# Substitutions in a minibinder against a Butyrivibrio sporulation protein

An asparagine, set in the loop just beyond an isoleucine-rich strand, marks the surface considered here. It belongs to the target, a sporulation protein from Butyrivibrio, of which this sequence may be a single domain.

Target: MKEFSPIITIHGNKELYIENFKKIYELRNELVKIMTDESIVNIKGNNLYVEYMNDSDIKIIGNLSEVKLSEV

Starting minibinder, 78 residues: MYTLEIKPNDADEPVTLRVEVDDDGELVLVDDDGNPLAGFVEIASDDDGRLLVMVVDPDGEITDYTARTATFRLTAEN

Co-folded model of the target and the binder:
Amino acid sequence: MKEFSPIITIHGNKELYIENFKKIYELRNELVKIMTDESIVNIKGNNLYVEYMNDSDIKIIGNLSEVKLSEV
Amino acid sequence: MYTLEIKPNDADEPVTLRVEVDDDGELVLVDDDGNPLAGFVEIASDDDGRLLVMVVDPDGEITDYTARTATFRLTAEN
Repeated sequence: MKEFSPIITIHGNKELYIENFKKIYELRNELVKIMTDESIVNIKGNNLYVEYMNDSDIKIIGNLSEVKLSEV
Repeated sequence: MYTLEIKPNDADEPVTLRVEVDDDGELVLVDDDGNPLAGFVEIASDDDGRLLVMVVDPDGEITDYTARTATFRLTAEN
């Protein structure tokens, strides 16, 4: 498996896209946690859901209220 | 270390910042060598529910970018 740096893109209040994620730790309407090789991406909001996902990329859609990174 | 790009919709070029994640999950501004500076970035919604990226530079100046009028990218560096 290739090791690539995670890329987190935020577009509008509503879209968060992560390239090169590893694992979904939490997927709730108000809280999404995505593991990458570098950090855990902590996403708070409401009506959050996965719009698109493949082997390495995930797109979260909803009303975003906070994005923080924490140590793996 | 991360590269943060902020591209306002009406700007020709993005603003590029270097940041590191501290123990509290805050994005601390760093120089090209990764040394912490006295600035930081916060990504959170305001009272109106608008997602903001607030940049406080080392001189203490504050610039707010709204997610409705800008695109933000965080790219992890090695």

All structures are modeled, and every effect on binding is a computed estimate that no experiment has tested. Each mutant is made from, and compared with, the best design so far, called the baseline. The initial baseline is the starting minibinder, which the model cannot place reliably on the target.

## I43V

Computed binding goes down with I43V, in binder strand 4. Valine keeps the β-branching of isoleucine but is shorter by one carbon. Neither design has a reliable placement, so contacts cannot explain the loss.

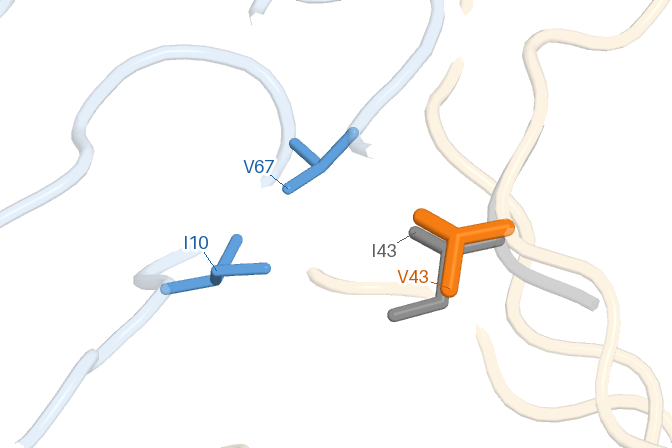
I43V with target Ile10 and Val67, showing the old side chain in gray, the new one in orange and target residues in blue. Only one of the repeated predictions is pictured each time, with dashes for its possible hydrogen bonds; the text follows the consensus of the predictions, so the two can differ.

## D24E and F72E

The pairing of D24E, in a binder loop, with F72E, in strand 7, is disfavored by the calculation. One substitution lengthens an acidic side chain, and the other trades an aromatic ring for a charge. The binding mode stays uncertain, and their effects cannot be separated.

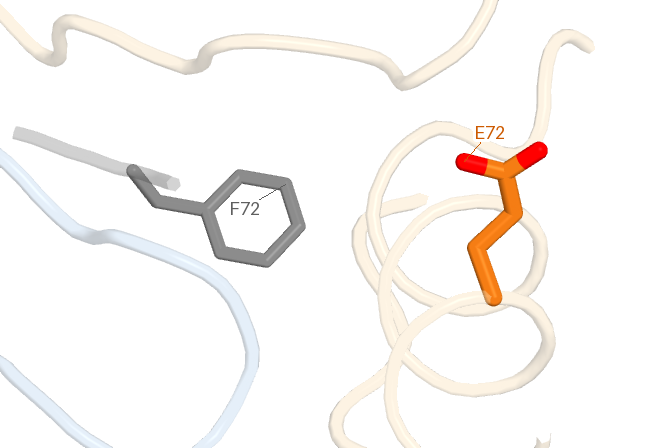
F72E, with the old binder laid onto the new pose and no target residue near enough to draw.

## F72S and R73Y

With F72S and R73Y, neighbors in strand 7, the binder is less likely to bind, by the model. A small polar group replaces the ring at position 72, while position 73 exchanges its positive charge for a ring. No dependable interface is available to explain the result.

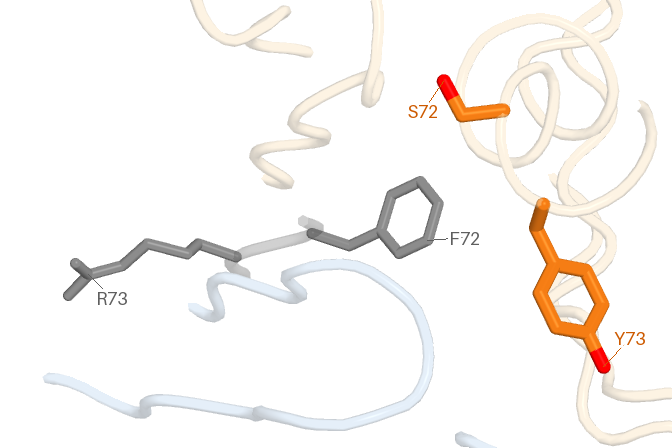
R73Y and F72S, with the old binder laid onto the new pose and no target residue within drawing range.

## I43A and N78D

I43A and N78D together give a predicted loss. Alanine removes most of a hydrophobic side chain from strand 4, and aspartate adds a charge at the binder's C-terminus. As with I43V, reduced bulk at position 43 may be costly, but the complex is again poorly defined and N78D could contribute.

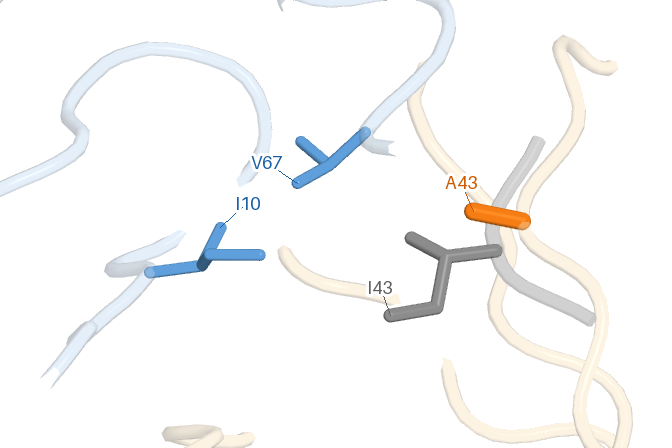
I43A with target Ile10 and Val67.

## R50Q

Computed binding goes up sharply with R50Q, in binder strand 5, and this mutant becomes the baseline. The model now places the binder confidently, although Gln50 itself only grazes target Asn13. So faint a contact does not explain the gain. A shorter, neutral side chain may act indirectly, perhaps by helping this version of the binder's sheet settle against the target.

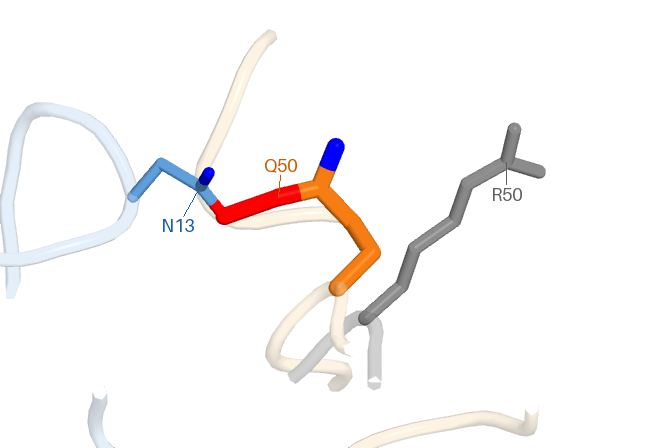
R50Q with target Asn13.

## S45L

S45L, in strand 4, brings a large predicted loss. In the baseline, binder Ser45 rests against target Ser65, and their backbones are hydrogen bonded. With leucine, the binder has no reliable placement. Backbone pairing holds the chains close, and the likely inference is that a bulky, nonpolar side chain does not fit beside it.

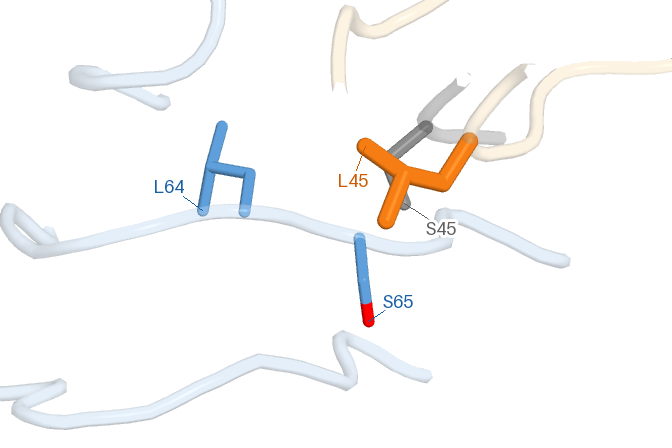
S45L with target Leu64 and Ser65.

## Y2H and A44T

The calculation strongly disfavors Y2H with A44T. Binder Tyr2, in strand 1, hydrogen bonds to target Ser39 and lies against target Leu69, whereas binder Ala44, in strand 4, only brushes target Ser65 and Glu66. The mutant loses its defined binding mode. Histidine may lack the reach and hydrophobic surface to serve both of tyrosine's roles, though the added branch at position 44 could also interfere.

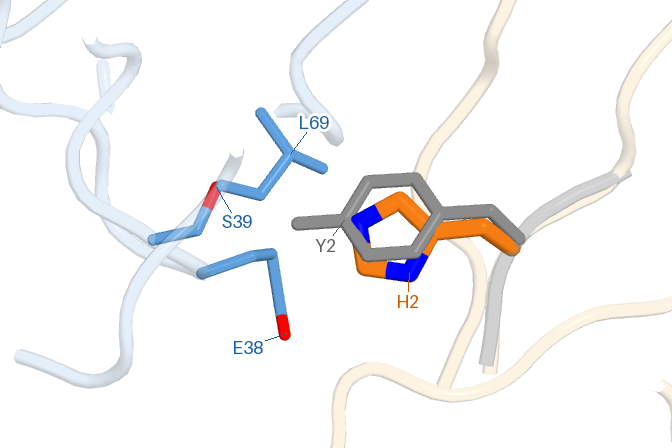
Y2H with target Glu38, Ser39 and Leu69.

## F72L

F72L makes the design far less likely to bind, by the model. Binder Phe72, in strand 7, both pairs its backbone with target Ile10 and packs against that residue. The leucine mutant cannot be positioned with confidence. Hydrophobicity alone therefore seems insufficient, and a need for the broad, flat ring would also fit the losses in the mutants carrying F72E and F72S.

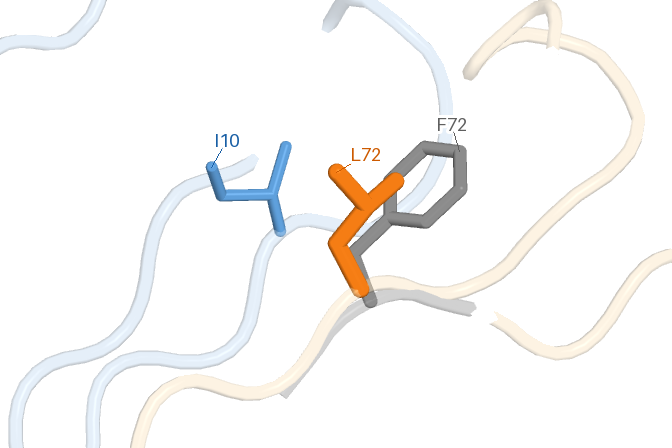
F72L with target Ile10.

## V21L and T75L

Computed binding goes down steeply when V21L is combined with T75L. In the baseline, binder Val21 in strand 2 contacts target Leu69, and binder Thr75 in strand 7 contacts target Ile7. The mutant's placement is uncertain. Both substitutions replace a compact, β-branched residue suited to a strand with a longer one, so crowding or a less stable sheet is plausible at either position.

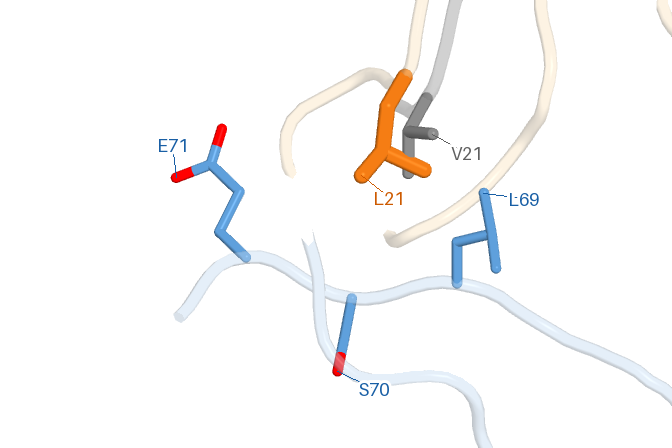
V21L with target Leu69, Ser70 and Glu71.

## R68S and R73A

A large predicted loss follows R68S and R73A. Binder Arg68, in a loop, lightly touches target Asn13, and binder Arg73, in strand 7, lies against target Ile7. Without them, no reliable complex emerges. The long aliphatic stem of arginine can cover a hydrophobic neighbor as alanine cannot, but removing positive charge from an already acidic binder may matter too.

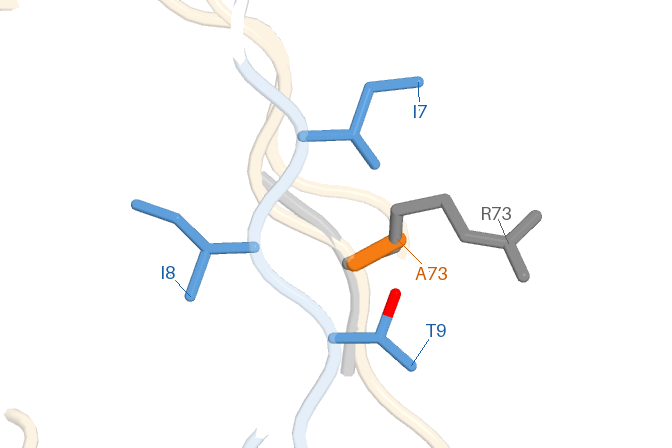
R73A with target Ile7, Ile8 and Thr9, the mutant laid onto the earlier design's pose.

## T66D and N78L

T66D with N78L is favored by the calculation, and both substitutions join R50Q in the baseline. Binder position 66, in strand 6, makes no steady target contact before or after. At the binder's C-terminus, Asn78 only skims target Ser5 and Glu38, whereas Leu78 packs against target Glu3. Elsewhere, binder Leu27 gains contact with target Leu69. Leucine may secure the terminus against the nonpolar part of the glutamate side chain, although neither substitution is isolated here.

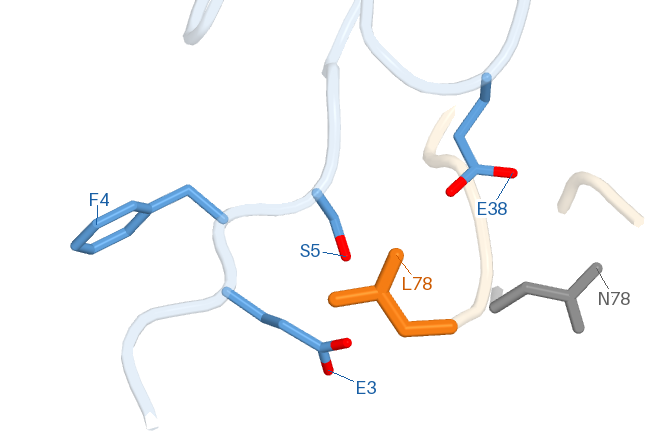
N78L with target Glu3, Phe4, Ser5 and Glu38.

## V21F and L27A

The V21F and L27A mutant is much less likely to bind, by the model. Binder Val21 and Leu27, in strands 2 and 3, converge on target Leu69 in the baseline, and the mutant has no well-defined interface. Enlarging one side chain apparently does not compensate for shrinking the other, which suggests that the shape of this hydrophobic patch matters.

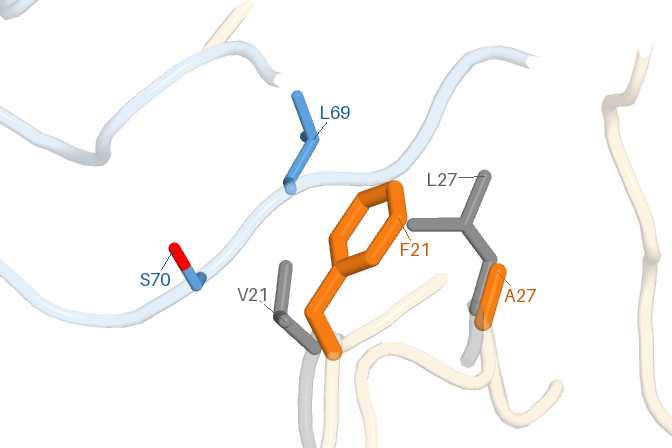
V21F and L27A with target Leu69 and Ser70, the mutant laid onto the earlier design's pose.

## L51N and A76V

Combining L51N with A76V produces a large predicted loss. Binder Leu51, in strand 5, packs against target Asn13, Leu64 and Ser65, and its backbone hydrogen bonds to that asparagine. Binder Ala76, in strand 7, sits against target Pro6 and Glu38, while its backbone bonds to target Ser5 and Pro6. Confidence in the placement disappears in the mutant. Asparagine may be too polar for the first site, or valine too wide for the second.

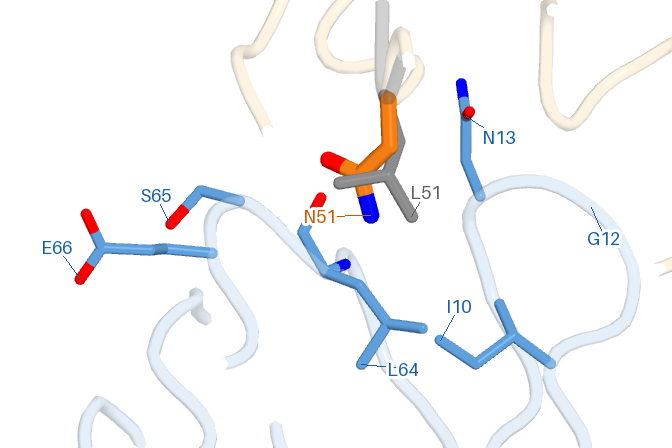
L51N with target Ile10, Gly12, Asn13, Leu64, Ser65 and Glu66, the mutant laid onto the earlier design's pose.

## A44L and S45I

A44L and S45I, adjacent in strand 4, are heavily disfavored by the calculation. Binder Ala44 scarcely reaches target Ser65 and Glu66. In this baseline, binder Ser45 lies against target Ser65 and bonds to its backbone through both its own backbone and its hydroxyl. The mutant cannot be placed reliably. Isoleucine, like leucine before it, adds bulk and removes the hydroxyl, a plausible shared cause, although A44L may add to the loss.

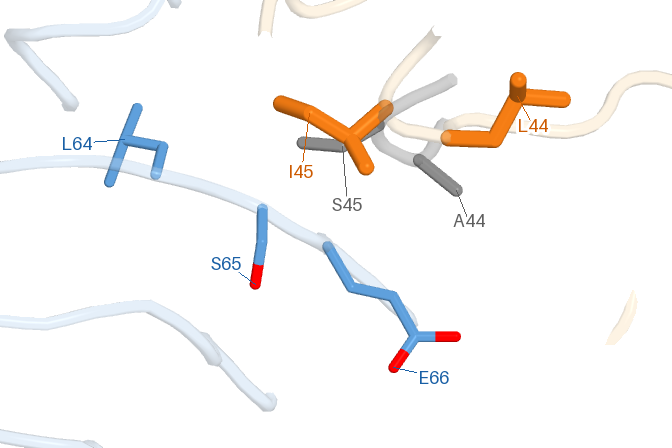
S45I and A44L with target Leu64, Ser65 and Glu66.

## Q50S and A76S

With Q50S and A76S, computed binding goes down. Binder Gln50 hydrogen bonds to target Asn13 in the current baseline, but the shorter Ser50 makes no steady contact. Binder Ser76 preserves alanine's contacts with target Ser5, Pro6 and Glu38. Farther away, binder Leu27 loses contact with target Leu69, and binder Glu42 approaches the like charge of target Glu66. The loss may reflect these distributed changes as much as the missing hydrogen bond.

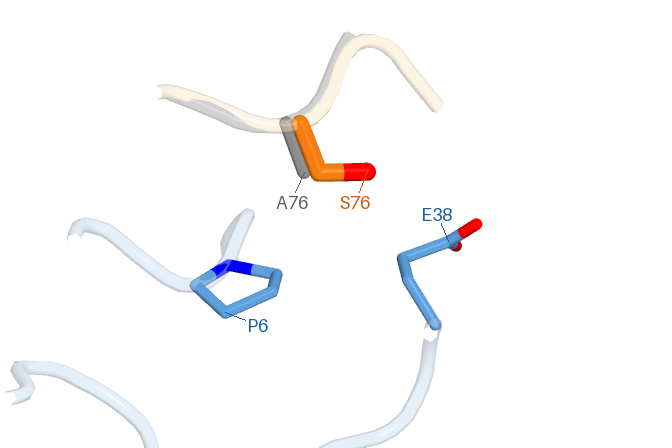
A76S with target Pro6 and Glu38.

## Q50R and V53A

Q50R and V53A, both in strand 5, give a predicted gain and are carried into the baseline. Binder Arg50 gives up glutamine's hydrogen bond to target Asn13 and makes no steady target contact, nor does position 53 as either valine or alanine. Binder Arg68, however, now packs against target Asn13.

Because arginine is the starting residue at position 50, the earlier gain from R50Q cannot mean that it is inherently unsuitable. Its effect appears to depend on the surrounding sequence. The smaller Ala53 may let the sheet adjust, but the contacts do not establish this.

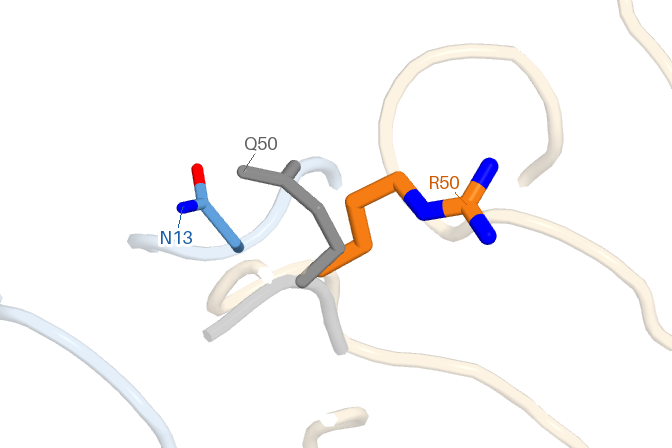
Q50R with target Asn13.

## A70L and L74M

A70L and L74M, in strand 7, leave the design far less likely to bind, by the model. Binder Ala70 grazes target Ile10 and Gly12, and Leu70 keeps only the faint contact with the isoleucine. Binder Leu74 has backbone pairing and packing with target Ile8, whereas Met74 merely brushes target Pro6.

Binder Ile43 and Ala67 also lose their packing against target Ile10 and Gly12, respectively, while the backbone of binder Gly49 gains a hydrogen bond to target Asn13. The pattern suggests that one or both longer side chains displace strand 7 from its partner.

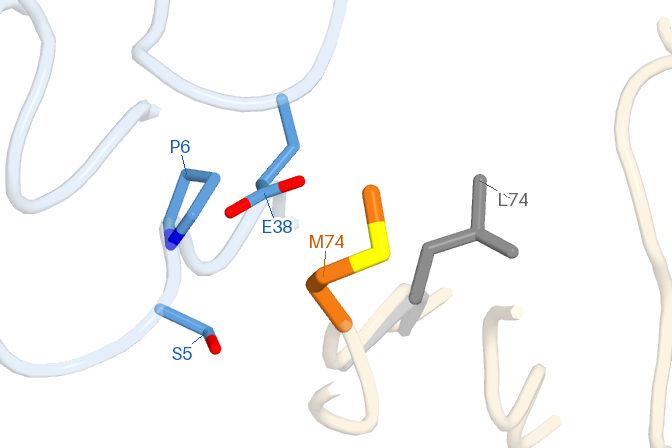
L74M with target Ser5, Pro6 and Glu38, the old binder laid onto the new pose.

## The design with V53A, T66D and N78L

The best design overall is the baseline reached with Q50R and V53A. It differs from the start by V53A, T66D and N78L, with arginine restored at position 50. Its predicted gain over the start is large, and its interface is modeled with confidence.

Final sequence: MYTLEIKPNDADEPVTLRVEVDDDGELVLVDDDGNPLAGFVEIASDDDGRLLAMVVDPDGEITDYDARTATFRLTAEL

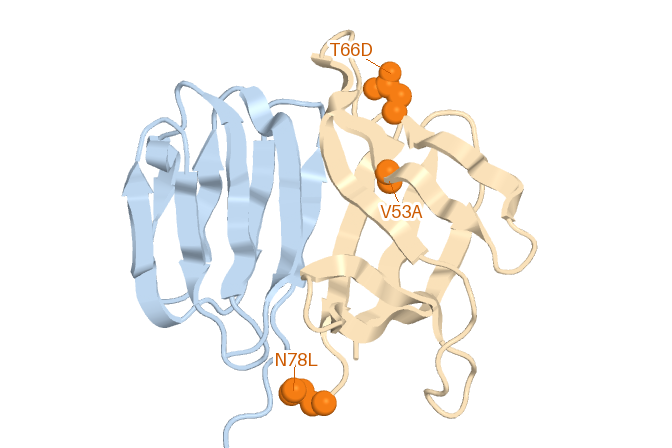
The whole final complex, with the target in pale blue, the binder in pale orange and side chains that differ from the start as orange spheres.

## What the target wants from a binder

The predictions favor a binder that pairs its backbone with both target strands at this site. Along one, binder Phe72, Leu74 and Ala76 pair with target Ile10, Ile8 and the adjoining Pro6, and binder Ala67 extends the pairing to target Gly12. Along the other, binder Ile43 and Ser45 pair with target Val67 and Ser65.

The favored binder side chains are an aromatic ring at 72 and a small serine at 45, whose hydroxyl reaches the backbone of target Leu64 and Ser65. Isoleucine at 43 spans the two strands by touching target Ile10 and Val67. Evidence from paired substitutions, which is less specific, supports keeping leucine at 51 and 74, alanine at 76 and the long Arg73 over target Ile7. It also supports enclosing target Leu69 with binder Tyr2, Val21 and Leu27. At the margins, binder Arg68 covers target Asn13, and binder Leu78 finally rests against target Phe4, Ser5 and Glu38. Binder positions 50, 53 and 66 make no steady target contact in the final model, so any preference there is probably indirect.

The predictions disfavor added bulk where the backbones meet, removal of the ring at binder position 72, shortening of binder Ile43 and reshaping of the patch around target Leu69. At these closely fitted positions, even exchanging one hydrophobic residue for another can lower computed binding.